# Mutating a nanobody against holo-[acyl-carrier-protein] synthase

The target was holo-[acyl-carrier-protein] synthase from Gemmataceae.

Target sequence: MIVGIGTQVLECARVRKLIDRHGEAFLRRVYTDREIGRCNADPRTTEAFAAVWAAKDAVFRALGSPWRRGMDWTDVEIGAGNAVAVAGATADRMTAKGASRVMVTTAFCRAFATATGIALADRAG

Starting nanobody (the binder), numbered sequentially along the chain: QVQLVESGGGLVQAGDSLRLSCAASGRTSSIYNMAWFRQAPGKEREFVAAINWSLDLTYYADSVRGRFTISKDNAKNTVNLRMNSLKSEDTAIYYCAAATELILDDVPRPELFDYWGQGTQVTVSS

Backbone model:
């Protein structure tokens, strides 16, 4: 059963500017080490970073609100195949919402990256 | 909603320093960006400096880079603008603004901000 849905769209050119101007300060604020490594290995590096960030925010939104002050972007880690891992206070929000897992799908072109997150409850009986 | 109150303005001499503060209240957890804009008589409101709370990044207009510093106090929901080496061209009403959506622009336009303070006057005489 779907218990939440969220979406996000990010402009790749703006993400490129952030990377170019702020480097590690920006990357470490938003991404885990594994995400940085995977995105840097992608031939469309900027688009990969944008897609991962959009996915993280889509997950937050699916769990009830966009990122807000007090939340940590790295509570959500997007792995290979868009696998979603949730930790910290965000895992508590997931439990409170009754969600047992969150799924995300992404797409990008040179201009934009998009993501849709879906929070799911088990139908166990 | 969000309310913003500026303080710290006044009359100073060229070369002096001032520190402006902006205290936010209300639904402050929804704030992504806070910024300072200024407006001199007969001119359009112009960007001065901004801070992105979600990314912990700061931005400056070219005219103030190196002279002004924006900083935040998360515990007090306050953003400060330290203005050093003030010039007569810095004379303006300074406005604090807050946005509840993520802004990635380096020089954000005023229409991207949802909440505004009443402004505080800074006058630099020479």
């Amino acid at each position: 059963m779907i218990v939440g849905i969220g979406t996000q769209v990010l402009e790749c050119a703006r993400v490129r500017k952030l990377i170019d101007r702020h480097g590690e300060a920006f990357l470490r604020r938003v991404y885990t080490d594994r995400e940085i490594g995977r995105c840097n290995a992608d031939p469309r590096t900027t688009e990969a970073f944008a897609a991962v960030w959009a996915a993280k925010d889509a997950v937050f939104r699916a769990l009830g609100s966009p990122w807000r002050r007090g939340m940590d972007w790295t509570d959500v880690e997007i792995g290979a195949g868009n696998a979603v891992a949730v930790a910290g206070a965000t895992a508590d929000r997931m439990t409170a919402k009754g969600a047992s897992r969150v799924m995300v799908t992404t797409a990008f072109c040179r201009a934009f990256a998009t993501a849709t997150g879906i929070a799911l409850a088990d139908r166990a009986g | 909603q969000v309310q913003l109150v500026e303080s710290g303005g006044g009359l100073v001499q060229a070369g002096d320093s001032l520190r402006l503060s902006c205290a936010a209240s209300g639904r402050t957890s929804s704030i992504y960006n806070m910024a300072w804009f200024r407006q001199a008589p007969g001119k359009e409101r112009e960007f001065v400096a901004a801070i992105n709370w979600s990314l912990d990044l700061t931005y400056y207009a070219d005219s103030v880079r190196g002279r002004f510093t924006i900083s935040k106090d998360n515990a007090k929901n306050t953003v400060n603008l330290r203005m050093n080496s003030l010039k007569s061209e810095d004379t303006a009403i300074y406005y604090c603004a807050a946005a509840t959506e993520l802004i990635l622009d380096d020089v954000p336009r005023p229409e991207l901000f949802d909440y505004w303070g009443q402004g505080t006057q800074v006058t630099v005489s020479s």

All structures here were modelled rather than measured, so every effect on binding should be read as a prediction.

## Step 1: Leu55Val and Leu57Tyr

Together, the CDR2 mutations Leu55Val and Leu57Tyr gave a large predicted loss. Leu55 had rested against target Leu18, Phe26 and Trp53, and Leu57 against target His22. The variant could not be placed reliably. A shorter valine may have underfilled its hydrophobic site, or tyrosine may have crowded its own, but the two effects could not be separated. The starting design remained the parent sequence.

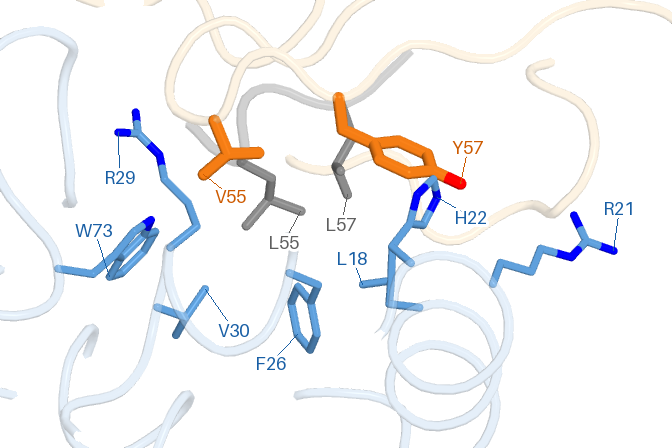
Leu55Val and Leu57Tyr laid onto the earlier pose near target Leu18, His22 and Phe26, with old side chains gray, new ones orange and target residues blue. Only one of the repeated predictions is pictured each time, with dashes for its possible hydrogen bonds; a bond that most other predictions lack is treated as absent in the text.

## Step 2: Ser29Phe

Ser29Phe, in CDR1, was predicted to be neutral and was not kept. The backbone hydrogen bond to target Arg69, which needs no particular side chain, survived, and the new ring lay against target Arg68. Binder Leu57 and Tyr59 also picked up packing, yet the extra contacts brought no net benefit.

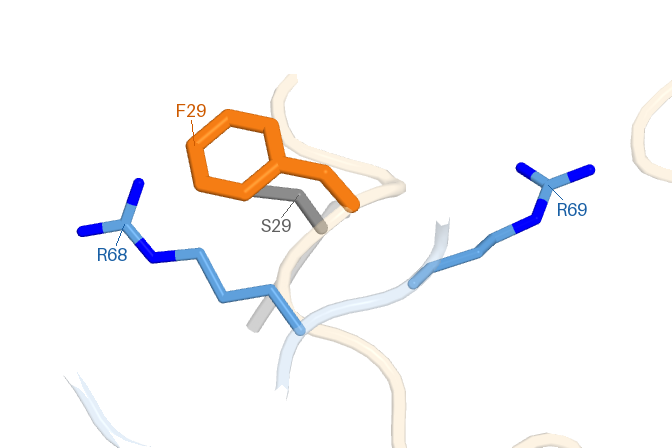
Ser29Phe beside target Arg68 and Arg69.

## Step 3: Leu57Trp

With Leu57Trp, predicted affinity was much lower, and the mutation was dropped. Leucine had leaned on target His22, whereas the tryptophan variant found no convincing binding mode. The indole was probably too bulky for this helical surface.

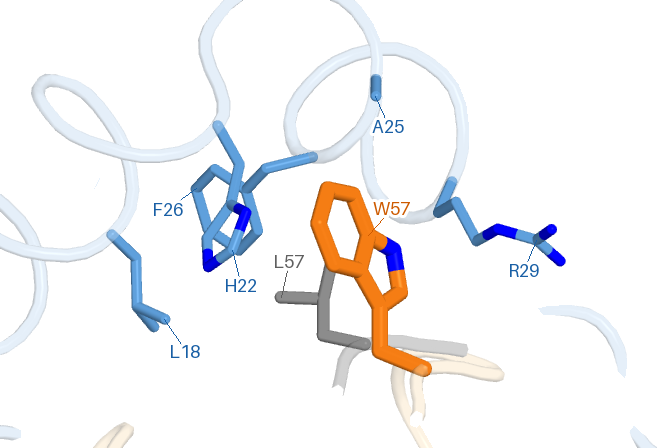
Leu57Trp near target His22, Ala25 and Phe26.

## Step 4: Ser29Glu and Tyr32Trp

Combining Ser29Glu with Tyr32Trp in CDR1 was expected to hurt, so neither was retained. Glu29 kept the backbone bond to target Arg69 but formed no salt bridge. Trp32 preserved the tyrosine's packing and backbone-directed hydrogen bond with target Trp67, and also reached target Pro66 and Trp73. These contacts did not explain the loss, and neither mutation could be singled out.

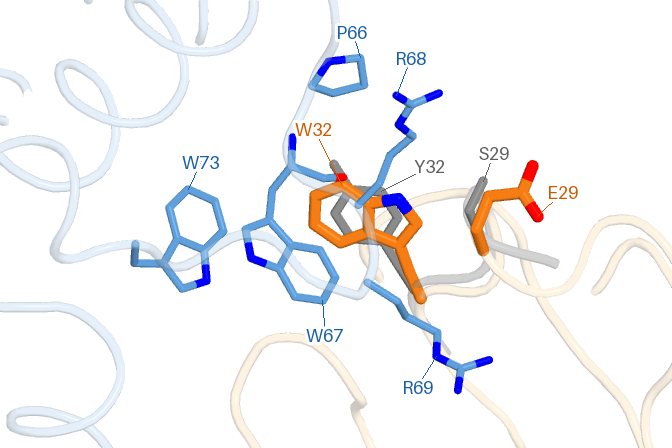
Ser29Glu and Tyr32Trp with target Pro66, Trp67, Arg68, Arg69 and Trp73.

## Step 5: Tyr59Glu

Tyr59Glu, in CDR2, made the modelled interaction stronger. The tyrosine had only grazed target Leu18 and His22, while glutamate formed a salt bridge with target Arg21 and a hydrogen bond to His22. Binder Asp106 gave up its own bridge to Arg21, and Leu57 gained packing against target Phe26. A carboxylate able to engage both polar neighbours apparently suited this helix better than a loosely held ring. The variant became the parent sequence.

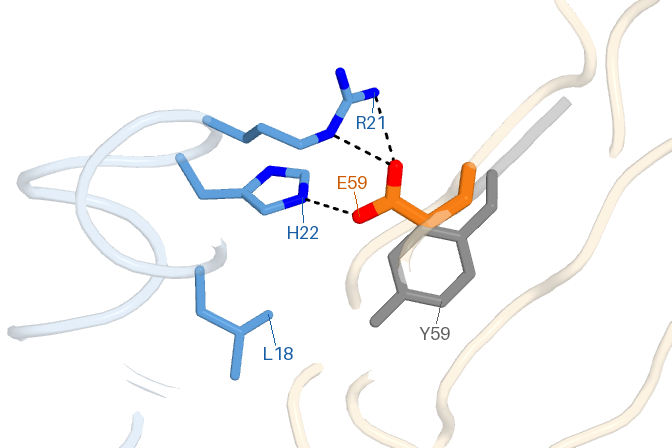
Tyr59Glu with target Leu18, Arg21 and His22.

## Step 6: Leu104Glu

In CDR3, Leu104Glu was predicted to be deleterious and was set aside. Leucine had packed against target Arg14, Leu18 and Trp53. Glutamate made a salt bridge with Arg14, but lost the other two partners and sat close to the like-charged target Glu11. The new ion pair probably could not pay for that repulsion and the missing hydrophobic contact.

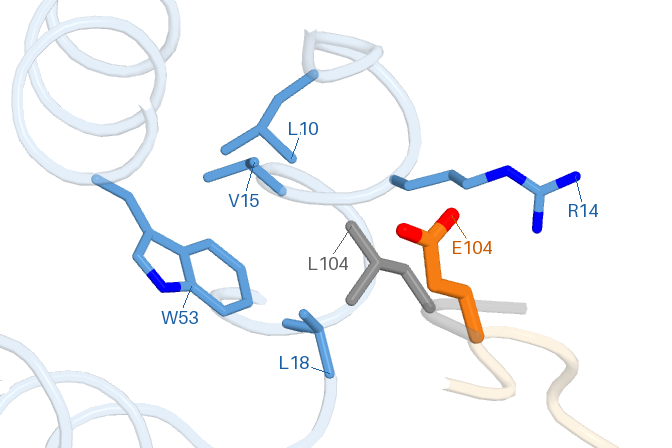
Leu104Glu among target Arg14, Leu18 and Trp53.

## Step 7: Thr100Leu and Phe113Tyr

The CDR3 pair Thr100Leu and Phe113Tyr produced a predicted gain. Neither position touched the target consistently, before or after, although binder Ser30 acquired a hydrogen bond to target Arg68. An indirect effect on loop shape was plausible, but the contacts did not establish it or show which mutation mattered. Both entered the parent sequence.

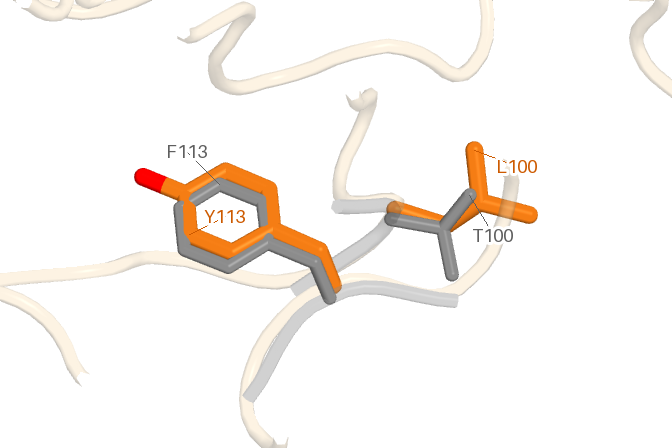
Thr100Leu and Phe113Tyr, with no target residue close enough to draw.

## Step 8: Ser29Phe

Applied to the updated parent sequence, Ser29Phe was expected to hurt badly and was discarded. The backbone bond to target Arg69 persisted, but this time the ring did not pack against target Arg68, and binder Ser30 lost its hydrogen bond to that residue. Around target Arg21, binder Glu59 lost packing, Leu104 lost a backbone hydrogen bond, and Arg65 brought a like charge close. The contrast with step 2 suggested that tolerance for the ring depended on the rest of the binder.

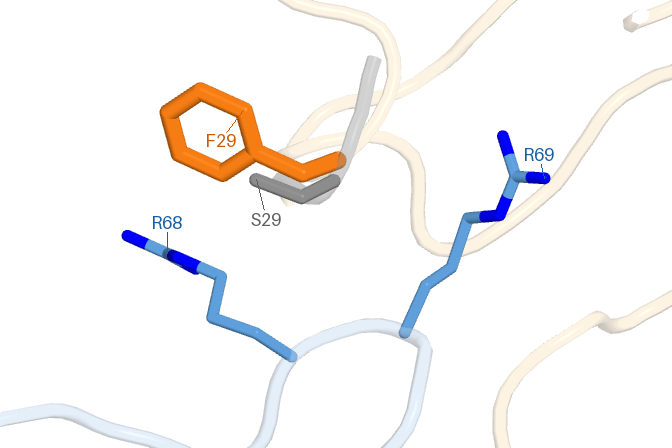
Ser29Phe next to target Arg68 and Arg69.

## Step 9: Ser54Arg

Predicted affinity was far lower with the CDR2 mutation Ser54Arg, which was rejected. Serine had nestled against target Trp67 and Trp73, its backbone hydrogen bonding to the latter. With arginine, no dependable pose emerged. A long, charged side chain most likely could not fit where serine sat so close to the aromatic rings.

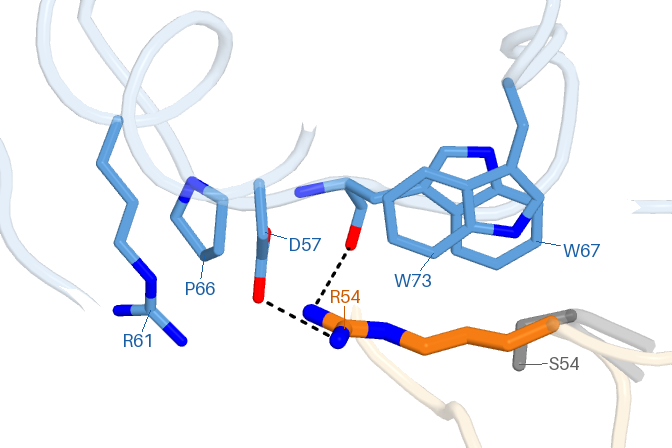
Ser54Arg near target Asp57, Arg61, Trp67 and Trp73.

## Step 10: Leu112Glu

Leu112Glu, in CDR3, left predicted affinity essentially unchanged and was not adopted. Leucine had made no lasting contact, and glutamate merely brushed target Arg14. The opposite charge was apparently too peripheral to form a useful salt bridge.

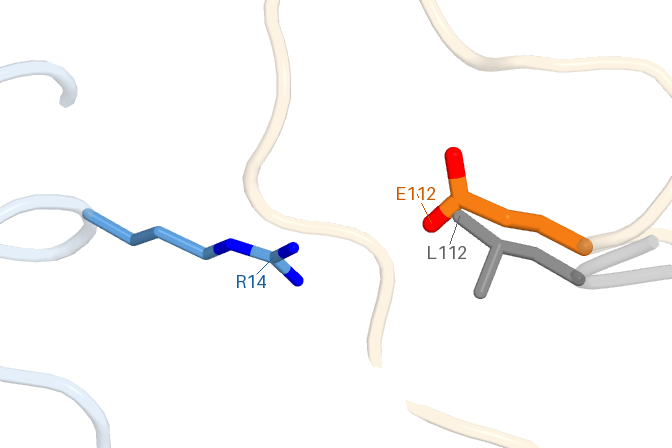
Leu112Glu and target Arg14.

## Step 11: Thr28Asn and Leu57Phe

Thr28Asn in CDR1, together with Leu57Phe, made the modelled interaction much weaker. Phe57 touched the same target residues as leucine had: His22, Ala25 and Phe26. Asn28, however, lost the threonine's backbone hydrogen bond to target Arg69. The bonds from binder Ser30 to target Arg68 and from binder Ser54 to target Trp73 also vanished, while binder Tyr32 gained one to target Asp57. Either mutation might have shifted the loops, and neither was carried forward.

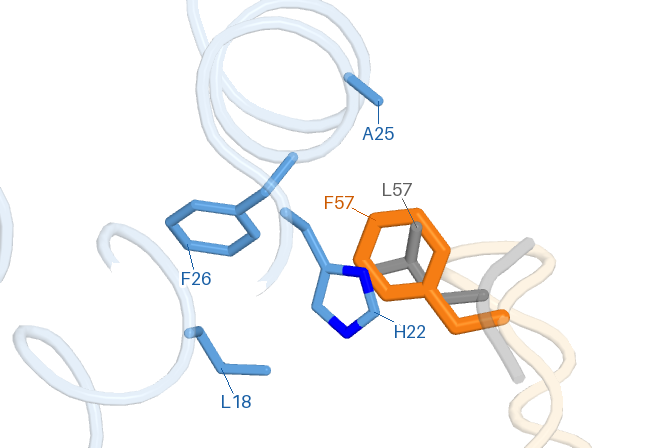
Leu57Phe against target Leu18, His22, Ala25 and Phe26.

## Step 12: Glu59Tyr

Restoring the original residue with Glu59Tyr caused a large predicted loss. Tyrosine packed against target His22 but replaced neither the hydrogen bond to it nor the salt bridge with target Arg21. Neighbouring binder Leu57 also came away from target Ala25 and Phe26. As in step 5, the carboxylate seemed to secure this part of CDR2, and Glu59 stayed.

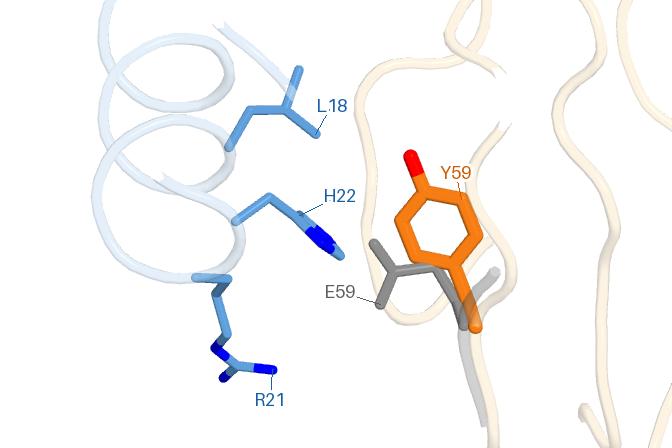
Glu59Tyr with target Leu18, Arg21 and His22.

## Step 13: Leu104Ala

Leu104Ala was predicted to be strongly deleterious, so leucine was retained. Alanine still touched target Arg14 and Leu18 but no longer reached target Trp53, and binder Asp105 lost its salt bridge with Arg14. Glutamate and alanine had both forfeited the tryptophan contact, suggesting that position 104 needed a nonpolar side chain of sufficient length.

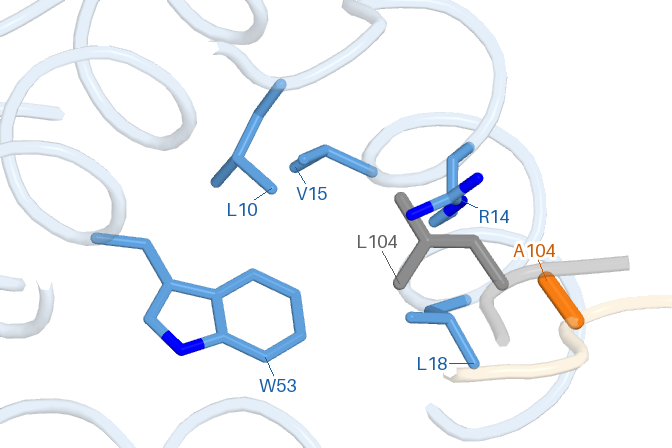
Leu104Ala among target Arg14, Leu18 and Trp53.

## Step 14: Thr28Gln

With Thr28Gln, the modelled interaction became weaker, and the parent sequence stood. Glutamine preserved the backbone hydrogen bond to target Arg69, and binder Trp53 gained packing on target Trp67. However, the bonds from binder Ser30 to target Arg68 and from the Leu104 backbone to target Arg21 disappeared. The branched threonine may have helped shape CDR1, though the local contacts offered no clear explanation.

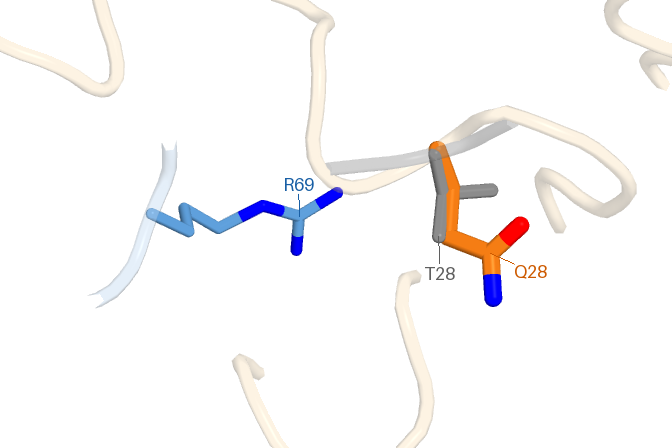
Thr28Gln beside target Arg69.

## Step 15: Leu57Ser

A large predicted loss followed Leu57Ser, which was not kept. Serine maintained contact with target His22 but fell short of Ala25 and Phe26, and binder Glu59 stopped packing against target Arg21. Taken with the tryptophan result, this suggested a site suited to a medium-sized hydrophobic residue. The tyrosine and phenylalanine variants were consistent with that reading, although each carried a second mutation.

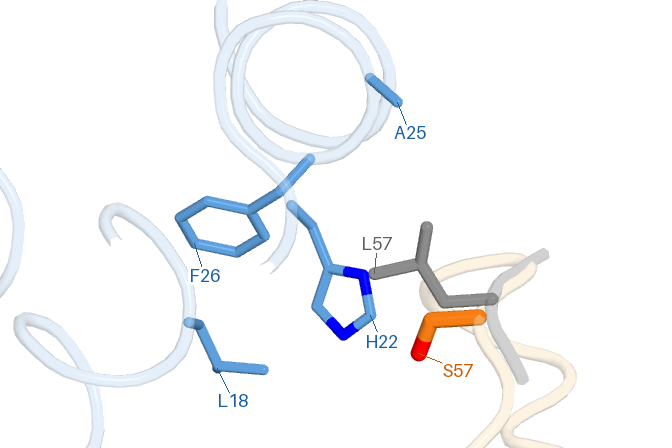
Leu57Ser near target His22, Ala25 and Phe26.

## Step 16: Asn52Ser

Asn52Ser, in CDR2, was predicted to be beneficial and joined the parent sequence. Neither side chain made a persistent contact with the target, and the only change at the interface was that binder Ser54 no longer packed against target Trp73. The contacts therefore did not account for the gain, though a smaller residue may have let the loop settle more comfortably.

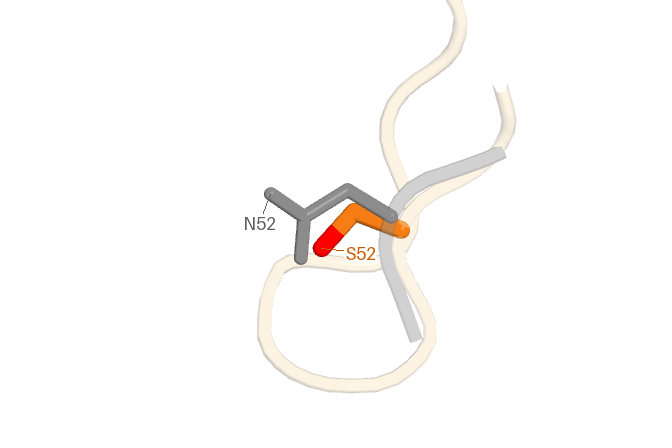
Asn52Ser, with no target residue near enough to be shown.

## Step 17: Leu102Asp

For Leu102Asp in CDR3, predicted affinity was lower, and the mutation was left out. Aspartate exchanged the leucine's packing against target Trp53 and Trp73 for a salt bridge with target Arg14, while binder Arg65 came close to the like-charged target Arg21. As at position 104, covering aromatic surface appeared to be worth more than another ion pair.

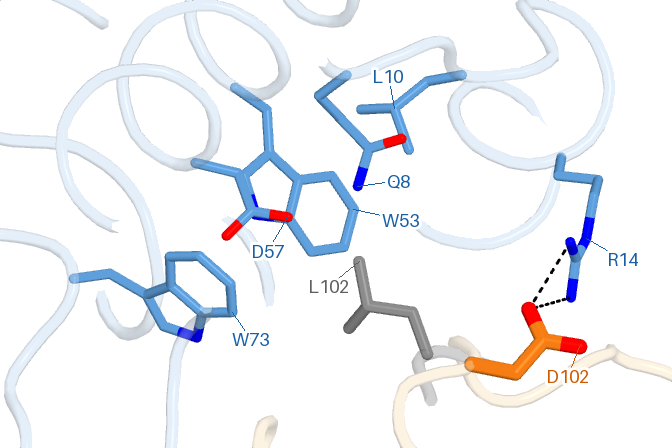
Leu102Asp with target Arg14, Trp53, Asp57 and Trp73.

## The resulting design

The best design came from step 16 and carried Asn52Ser, Tyr59Glu, Thr100Leu and Phe113Tyr. Its predicted affinity was much higher than that of the starting nanobody, and its interface was modelled with confidence.

Final sequence: QVQLVESGGGLVQAGDSLRLSCAASGRTSSIYNMAWFRQAPGKEREFVAAISWSLDLTEYADSVRGRFTISKDNAKNTVNLRMNSLKSEDTAIYYCAAALELILDDVPRPELYDYWGQGTQVTVSS

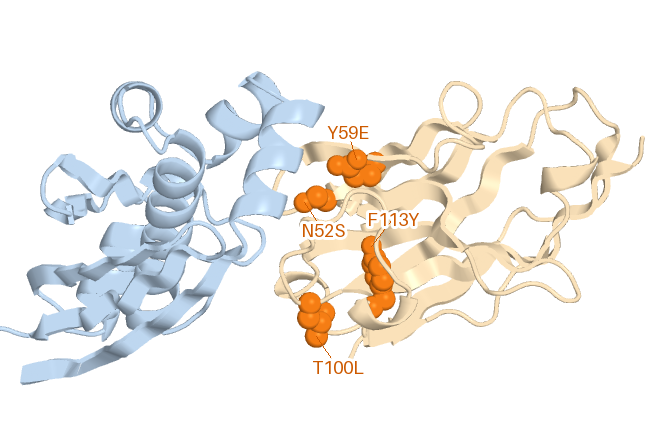
The final complex, with the target pale blue, the binder pale orange and side chains that differ from the start as orange spheres.

## What this target wants from a binder

The predictions favored a hydrophobic centre built from leucines. Binder Leu55 covered target Phe26 and Trp53, Leu57 covered His22, Ala25 and Phe26, Leu102 covered Trp53 and Trp73, and Leu104 covered Arg14, Leu18 and Trp53. Position 55 was never mutated alone, so its preference was the least certain.

Around this centre, the models favored acidic residues facing target arginines. The best evidence was for binder Glu59, which engaged target Arg21 and His22. Binder Asp56 and Asp105 also paired with target Arg29 and Arg14, respectively, but were not tested.

Along the target's loop, binder Tyr32 and a small Ser54 lay against Trp67, while the Ser29 backbone and framework Asn77 held Arg69. The predictions also favored keeping Thr28 and, away from direct contact, having Ser52 and the Leu100 and Tyr113 pair.

The changes to avoid, as predicted, were acids at binder positions 102 and 104, small residues at 57 and 104, and bulky ones at 29, 54 and 57. Added charge was favored where it improved on a marginal contact, and disfavored where it displaced hydrophobic packing.